# Reshaping an antibody Fv against a hemerythrin-like domain

The starting design was an antibody Fv modelled against a mostly helical surface of a hemerythrin-like domain-containing protein from Acidihalobacter. Every structure and outcome here came from a computer prediction of the interface, with nothing measured at the bench.

The target: MNHFDQAFLGEHREMEARLEGLEELAGGGHWDKAAEIVARQKAHLVHHIDVEERIVYPAFETVADDEGRRTLAFLRKRHQELPVFFDELADAVAAHDHQDVQDTLQTLLRIVADHHATEERDVFPLFEPESRLQAVGERAASELEGAV

The starting Fv: VH: EVKLHQSGAELVNPGASVKISCKAPGYSFFGNTIEWVKQRPGHGLEWIGEIRPGTGNTNYNEKFKDKATFTADTSSNTAYMQLSSLTSDDSAVYYCAKDFGAYWGQGTTVTVSS VL: DIELTQSPSSMYASLGERVTITCKASQDILDKLNWFQQKPGKSPKTLIYHNYNLNDGVPSRFSGSGSGQDYSLIISSLEFEDMGIYYCLQELLMRWTFGGGTKLELK

Backbone model:
């Protein structure tokens, strides 16, 4: 697994795992911990989106055909929507509303899983080793890892 | 504008294998995914799986994992599906598609003789 | 797998009539629904992708509507060449499933 995959797939799996764990925390009444995790994951999401929008997506666009451009338009639309869903989840957690957390989290998990799968199938393979985008992918991975 | 051209009809014996081709002449499909679909009367349409020709990565419907094998030759812009251990249940029209189904091949009829 | 239920299974309609075909998914498919048409003995022709996007060369009388689990294909004014079988297709999480089809015939 190259540096790009370690950074980006690693963050995808971590976010998925952290979000999946929220149902247990809320169910057990661990609302302060749940709120902390939602806030942390939103911060990681915003940083992840920023690196993708500034570095990954523009590089992909230089080599994309019409199919790739349509995929990218869909992915960018999801980037606009995702922070709003995190805010809805944060509101549900702050309200200590078990049903609202469950409903909102189900929707968010589905969106995140589909978004990640789309990137992993259609975008990330263009940054593999020995590709013409390898150097850009290396820069993106370093930027993703360097932020706090 | 994009045309997917599939290989011709096949009449084969039970237990044999066939290899169906899907070519996108005059159009590169690097960075694209080629989907494979089976169509039979009374069974509707079934997704077999997909291949990304640029990387060789495949994703199979579990139902077809032991039946179908995808390969690709990027130098000729051709994707292939091999069907093995053919039975009468494999008699169908097989399609390739790309770009969310925006482009479909003309179909390849496979007939497994009884 | 995600099941798609189309309605009706068949219908007759007159030229100029507004036609609505529905597709219900067993779970939210996040607008990853496509519509295609197939004429007898021919390959499929995609009309709509990702629910809202008209495919190149497809007449503007075709449109998609709905969201979540409930989607519709609309033909605003039926033309002679619109006869055939219509299918919905979903692609959530990189897995395709198909509706059972709706046969549209001229009255």
């Amino acid at each position: 697994m190259n540096h790009f995959d370690q950074a980006f797939l690693g963050e995808h799996r971590e976010m998925e795992a952290r979000l999946e764990g929220l149902e247990e925390l809320a169910g057990g009444g661990h609302w302060d911990k749940a709120a902390e995790i939602v806030a942390r994951q939103k911060a990681h999401l915003v940083h992840h989106i920023d690196v993708e929008e500034r570095i990954v997506y523009p590089a992909f666009e230089t080599v994309a055909d019409d199919e790739g451009r349509r995929t990218l338009a869909f992915l960018r639309k999801r980037h606009q929507e995702l922070p709003v869903f995190f805010d809805e989840l944060a509101d549900a957690v702050a309200a200590h509303d078990h049903q609202d957390v469950q409903d909102t989290l189900q929707t968010l998990l589905r969106i995140v899983a589909d978004h990640h799968a789309t990137e992993e199938r259609d975008v990330f393979p263009l940054f593999e080793p020995e590709s013409r985008l390898q150097a850009v992918g290396e820069r993106a991975a370093s930027e993703l890892e360097g932020a706090v | 504008e994009v045309k997917l051209h599939q290989s011709g009809a096949e009449l084969v014996n039970p237990g044999a294998s066939v290899k169906i081709s899907c070519k996108a002449p005059g159009y590169s499909f690097f960075g694209n995914t080629i989907e494979w679909v089976k169509q039979r009367p009374g069974h509707g349409l079934e997704w077999i799986g997909e291949i990304r020709p640029g990387t060789g990565n495949t994703n199979y419907n579990e139902k077809f994992k032991d039946k179908a094998t995808f390969t690709a030759d990027t130098s000729s812009n051709t994707a292939y599906m091999q069907l093995s251990s053919l039975t009468s249940d494999d008699s169908a029209v097989y399609y390739c598609a790309k770009d969310f189904g925006a482009y479909w091949g003309q179909g390849t009829t496979v007939t497994v003789s009884s | 797998d995600i099941e798609l239920t189309q309605s009706p299974s068949s219908m007759y309609a007159s030229l100029g009539e507004r036609v609505t075909i529905t597709c219900k998914a067993s779970q939210d498919i996040l607008d990853k629904l496509n519509w295609f048409q197939q004429k007898p003995g021919k390959s499929p022709k995609t009309l709509i992708y990702h629910n809202y996007n008209l495919n190149d060369g497809v007449p503007s009388r075709f449109s998609g509507s709905g969201s979540g689990q409930d989607y519709s294909l609309i033909i605003s004014s039926l033309e002679f060449e619109d006869m055939g079988i219509y299918y919905c297709l979903q692609e959530l999480l990189m897995r395709w499933t198909f509706g059972g089809g709706t046969k549209l015939e001229l009255k």

Numbering runs sequentially along each chain, and binder residues are marked VH or VL. VH supplied several salt bridges: VH E50 and R52 paired with the target's R121 and D122, and VH K98 and D99 with its E67 and R70. The VL loops lay across the target's F74 and the helix running from R110 to R121. Each variant was built on the best design so far, the baseline, and compared with it.

## CDR-L3 and the helix around D114

The first change was VL L93I. The leucine rested against the target's A113 and D114, and its backbone hydrogen-bonded to D114. With isoleucine, the binder was expected to bind far less tightly. No reliable pose emerged. Isoleucine branches closer to the backbone than leucine, which may have been awkward so near the helix.

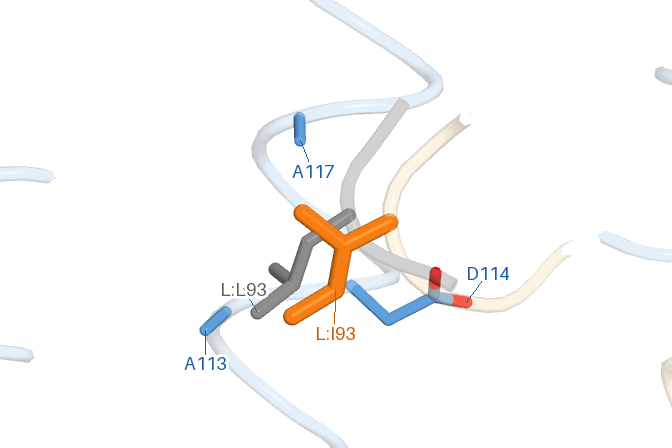
VL L93I beside target A113, D114 and A117, with the old side chain in gray, the new one in orange and target residues in blue. Each close-up shows one of several predicted models, with close polar atoms joined by dashes; a bond that most other predictions lack is treated as absent in the text.

Next door, VL M94L replaced a methionine touching the target's A117, T118 and R121. The predicted verdict was beneficial, and this became the baseline. Leucine kept A117 and R121 but let go of T118. A shorter, less flexible hydrophobic side chain may have settled more easily against the alanine and the arginine's stem.

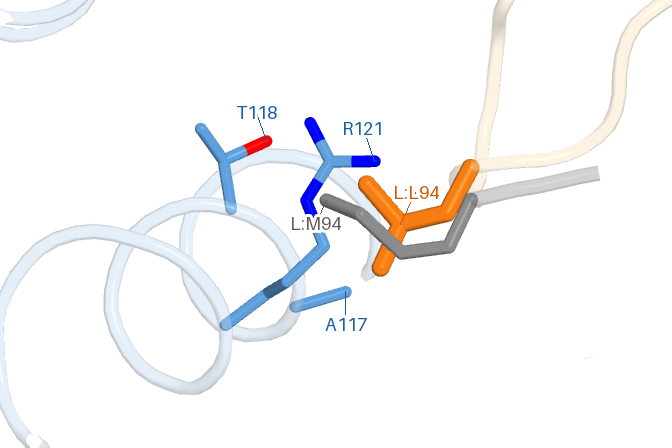
VL M94L with target A117, T118 and R121.

## The charged rim and the CDR1 loops

VL D56Y removed a salt bridge to the target's R70. Predicted binding stayed about level, and the change was not kept. The tyrosine found no lasting partner, and VH F100 lost touch with target T71. The bridge seemed dispensable, perhaps because VH D99 also paired with R70.

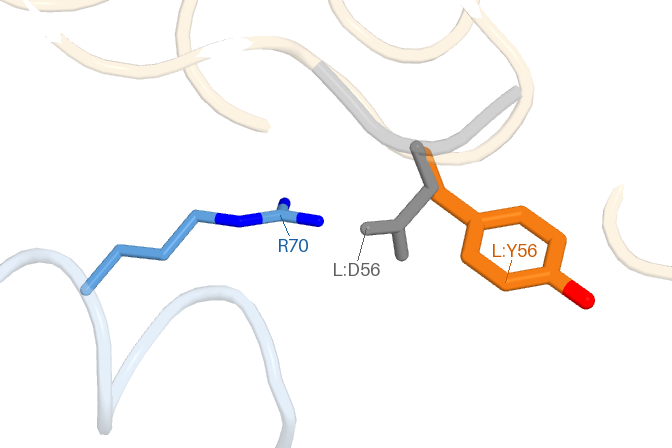
VL D56Y near target R70.

One variant combined VH F30T and VL D31G. The phenylalanine lay against the target's P125 and L126, while the aspartate formed a salt bridge with its K77. The prediction was a large loss in affinity, with no dependable pose. A hydrophobic contact and a charge pair had gone together, so this variant could not separate their effects.

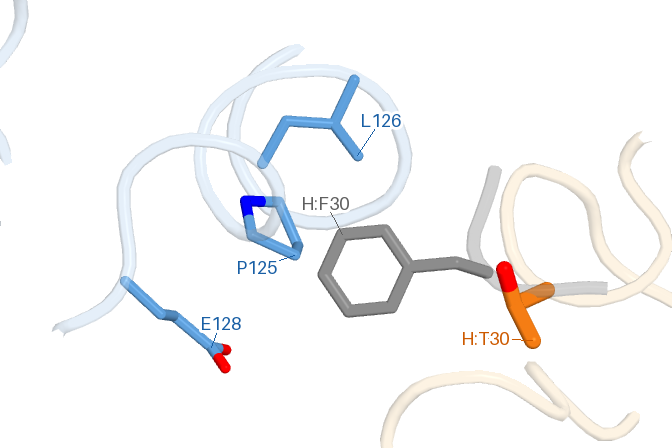
VH F30T overlaid on the baseline pose, with target P125, L126 and E128.

VL Q27Y and VL D56W put aromatic rings in place of a hydrogen bond to the target's R110 and the bridge to R70. With both, the binder was expected to bind less tightly. The tyrosine leaned on R110 without the hydrogen bond, the tryptophan made no consistent contact, and VH N32 gained contact with target E67. The earlier tolerance of VL D56Y cast some suspicion on VL Q27Y, but the bulkier tryptophan could also have been responsible.

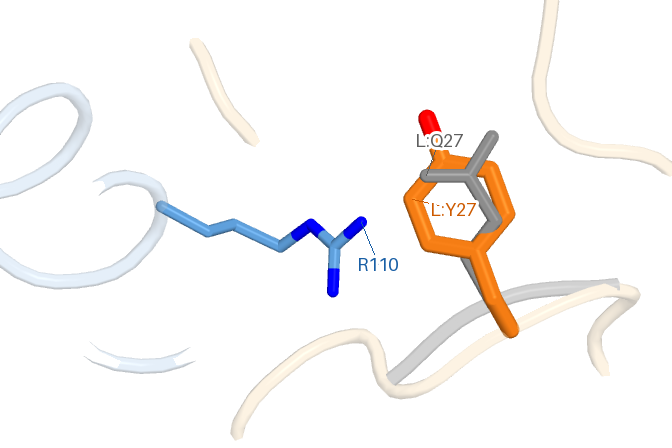
VL Q27Y with target R110.

VL L30F enlarged a residue that touched the target's R110 and I111 and made a backbone hydrogen bond to R78. It was predicted to be strongly beneficial and became the baseline. Phenylalanine kept those contacts and also reached the target's F85 and T107, probably filling a largely hydrophobic patch that leucine had only partly covered. Elsewhere, VH N32 gained a hydrogen bond to target D65, VL L92 lost contact with R110, and VL D31 came close to the like-charged E81.

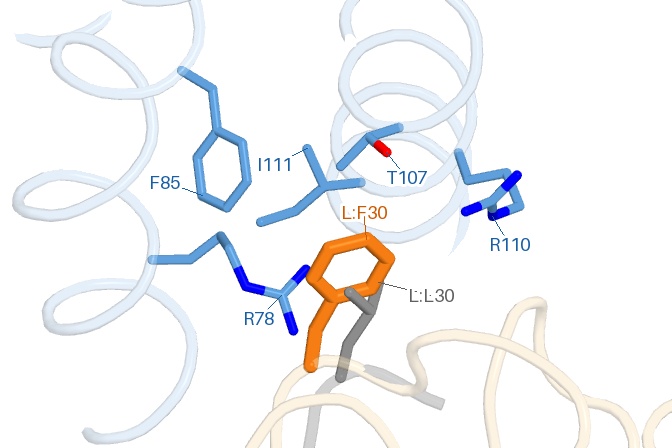
VL L30F among target R78, F85, T107, R110 and I111.

## The VH aromatics

VH F30H and VH F100W changed two phenylalanines, which touched the target's L126 and T71 respectively. Predicted binding went down. Tryptophan still met T71, but histidine held no regular contact, and VH D99 no longer nestled against R70. Either the more polar ring beside L126 or the extra bulk in CDR-H3 could have explained the loss.

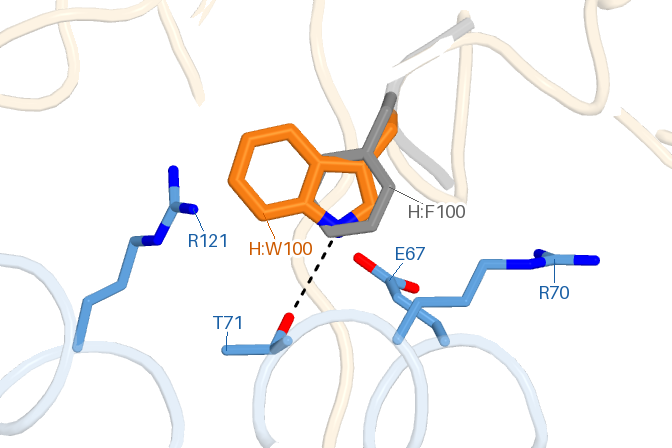
VH F100W with target E67, R70, T71 and R121.

## The VL side of the interface

VL L93R put a positive charge where leucine met the target's A113 and acidic D114. The modelled result was a large loss in affinity. Arginine kept both contacts and the backbone hydrogen bond but formed no salt bridge, and VL F30 slipped away from target F85. The local contacts did not explain so large a drop, though the long side chain may have disturbed how VL sat.

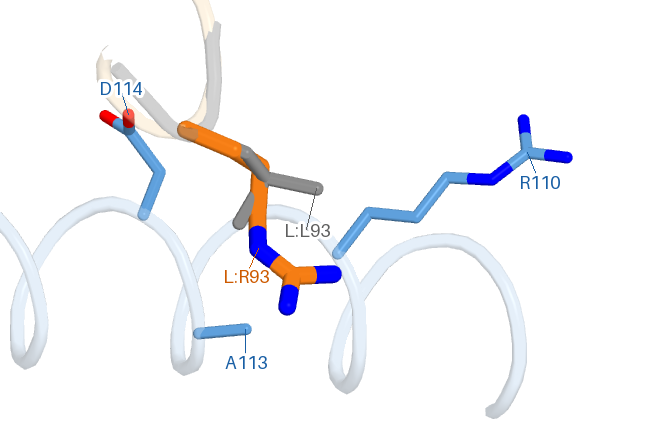
VL L93R beside target R110, A113 and D114.

VL F30V shrank the side chain spanning the target's F85, T107, R110 and I111. With valine, the binder was expected to bind less tightly. The backbone bond to R78 survived, as did contact with R110 and I111, but F85 and T107 were out of reach, as they had been for leucine. Among other shifts, VL K32 lost its hydrogen bond to T118 and VH K98 gained a bridge to D65. All three residues tried here fitted the idea that this patch rewarded a large ring.

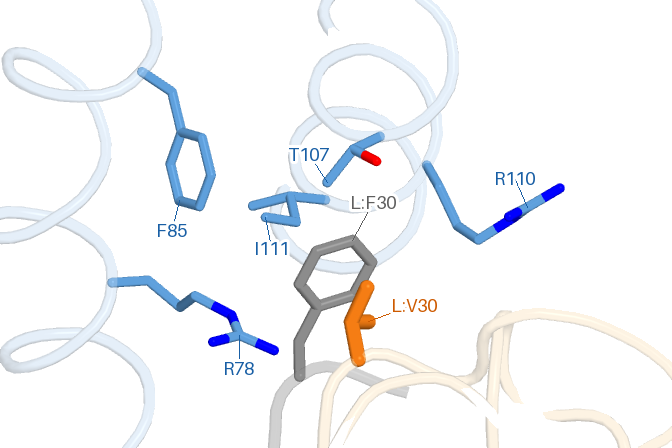
VL F30V among target R78, F85, T107, R110 and I111.

VL D31G was then made alone, removing an aspartate that paired with the target's K77 while sitting near E81. The computed verdict was severely detrimental, and the model could not place the binder with confidence. The K77 bridge apparently outweighed any repulsion from E81, although glycine may also have loosened the loop. This change could by itself have accounted for the earlier result with VH F30T.

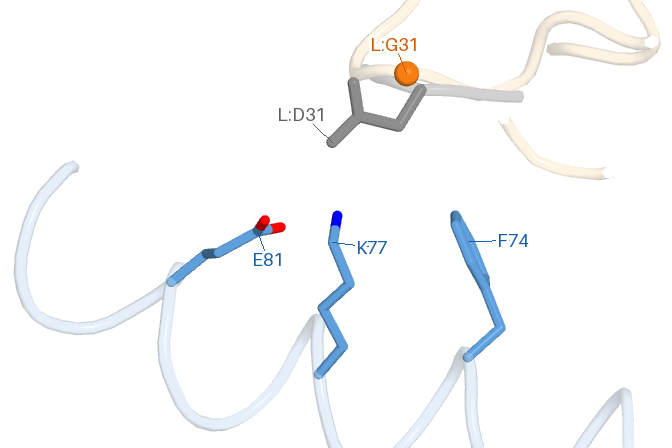
VL D31G overlaid on the baseline pose, with target F74, K77 and E81.

## CDR-H2 and CDR-H3

VH G54R and VH A102V enlarged two small residues, neither in regular contact with the target. Predicted binding went up, and both were carried into the baseline. Arginine just grazed the target's P125 and E128, while valine settled against R70. VH N32 lost its bond to D65, and VH F100 its contact with T71. Extra packing at R70 or attraction to the acidic E128 may have helped, but neither change was tested alone.

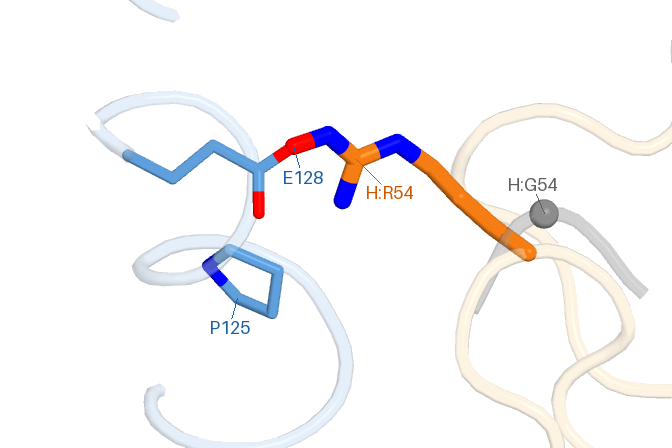
VH G54R near target P125 and E128.

## Contacts from A113 to E128

VL L93G removed the side chain lying against the target's A113 and D114. The prediction was a loss in affinity. The backbone hydrogen bond to D114 remained and VL L94 picked up T118, but the packing at VL position 93 was gone. Alongside the larger losses with isoleucine and arginine, this suggested that leucine's particular shape mattered, and that a misfit cost more than a gap.

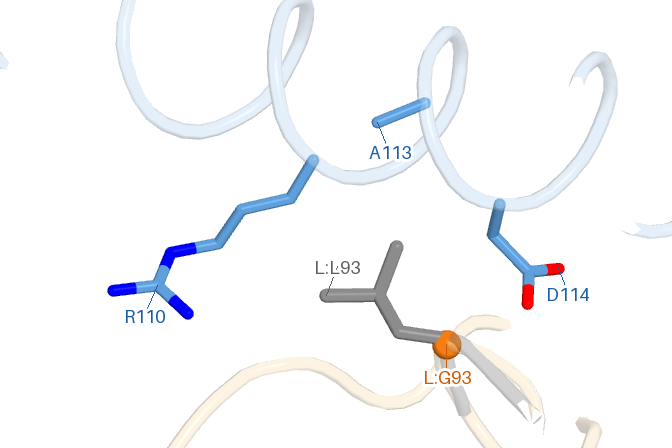
VL L93G beside target R110, A113 and D114.

VH F30Q and VH R54E changed the ring on the target's L126 and the arginine brushing P125 and E128. With this pair, the binder was expected to bind far less tightly. It adopted a different pose, in which neither new residue held on to the target. Lost hydrophobic contact and a negative charge near E128 were both plausible causes.

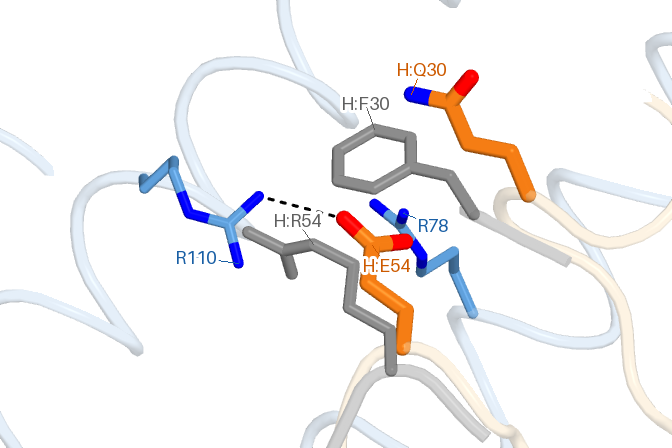
VH F30Q and VH R54E, with the old binder laid onto the new pose and target R78 and R110 drawn.

VL D31G was also paired with VL L93K, changing the partner of the target's K77 and the leucine against A113 and D114. The predicted effect was strongly detrimental, and no trustworthy pose was found. Since VL D31G had done the same alone, little could be learned about the lysine.

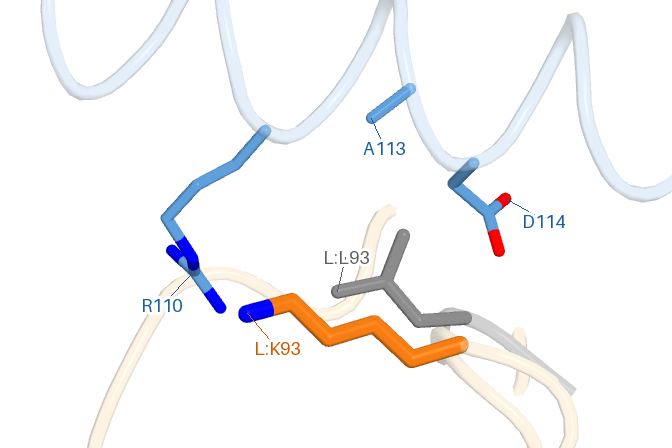
VL L93K overlaid on the baseline pose, with target R110, A113 and D114.

## What this target wants

The best design carried VL M94L, VL L30F, VH G54R and VH A102V. It had a confidently modelled interface and was predicted to bind far better than the start.

Its sequence: VH: EVKLHQSGAELVNPGASVKISCKAPGYSFFGNTIEWVKQRPGHGLEWIGEIRPRTGNTNYNEKFKDKATFTADTSSNTAYMQLSSLTSDDSAVYYCAKDFGVYWGQGTTVTVSS VL: DIELTQSPSSMYASLGERVTITCKASQDIFDKLNWFQQKPGKSPKTLIYHNYNLNDGVPSRFSGSGSGQDYSLIISSLEFEDMGIYYCLQELLLRWTFGGGTKLELK

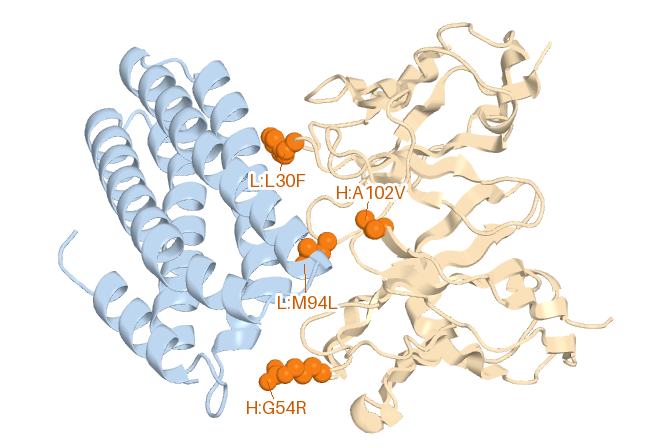
The final complex, with the target in pale blue, the binder in pale orange and side chains that differ from the start as orange spheres.

The predictions favored a large aromatic at VL 30 to cover the target's F85, T107, R110 and I111, and aspartate at VL 31 to pair with K77. They favored leucine at VL 93, against A113 and D114, and at VL 94, against A117 and R121. VH R54 and V102 were favored as a pair, with valine making the clearer contact.

The final model also relied on salt bridges that were never tested: VH E35 and E50 to the target's R121, VH R52 to D122, VH K98 to E67, VH D99 to R70, and VL K32 to D114. The bridge from VL D56 appeared optional.

The predictions argued against shrinking VL 30, putting glycine at VL 31, or swapping VL L93 for isoleucine, arginine or glycine. More tentatively, since these were only changed in pairs, they favored keeping VL Q27 and the phenylalanines at VH 30 and 100, and avoiding an acid at VH 54.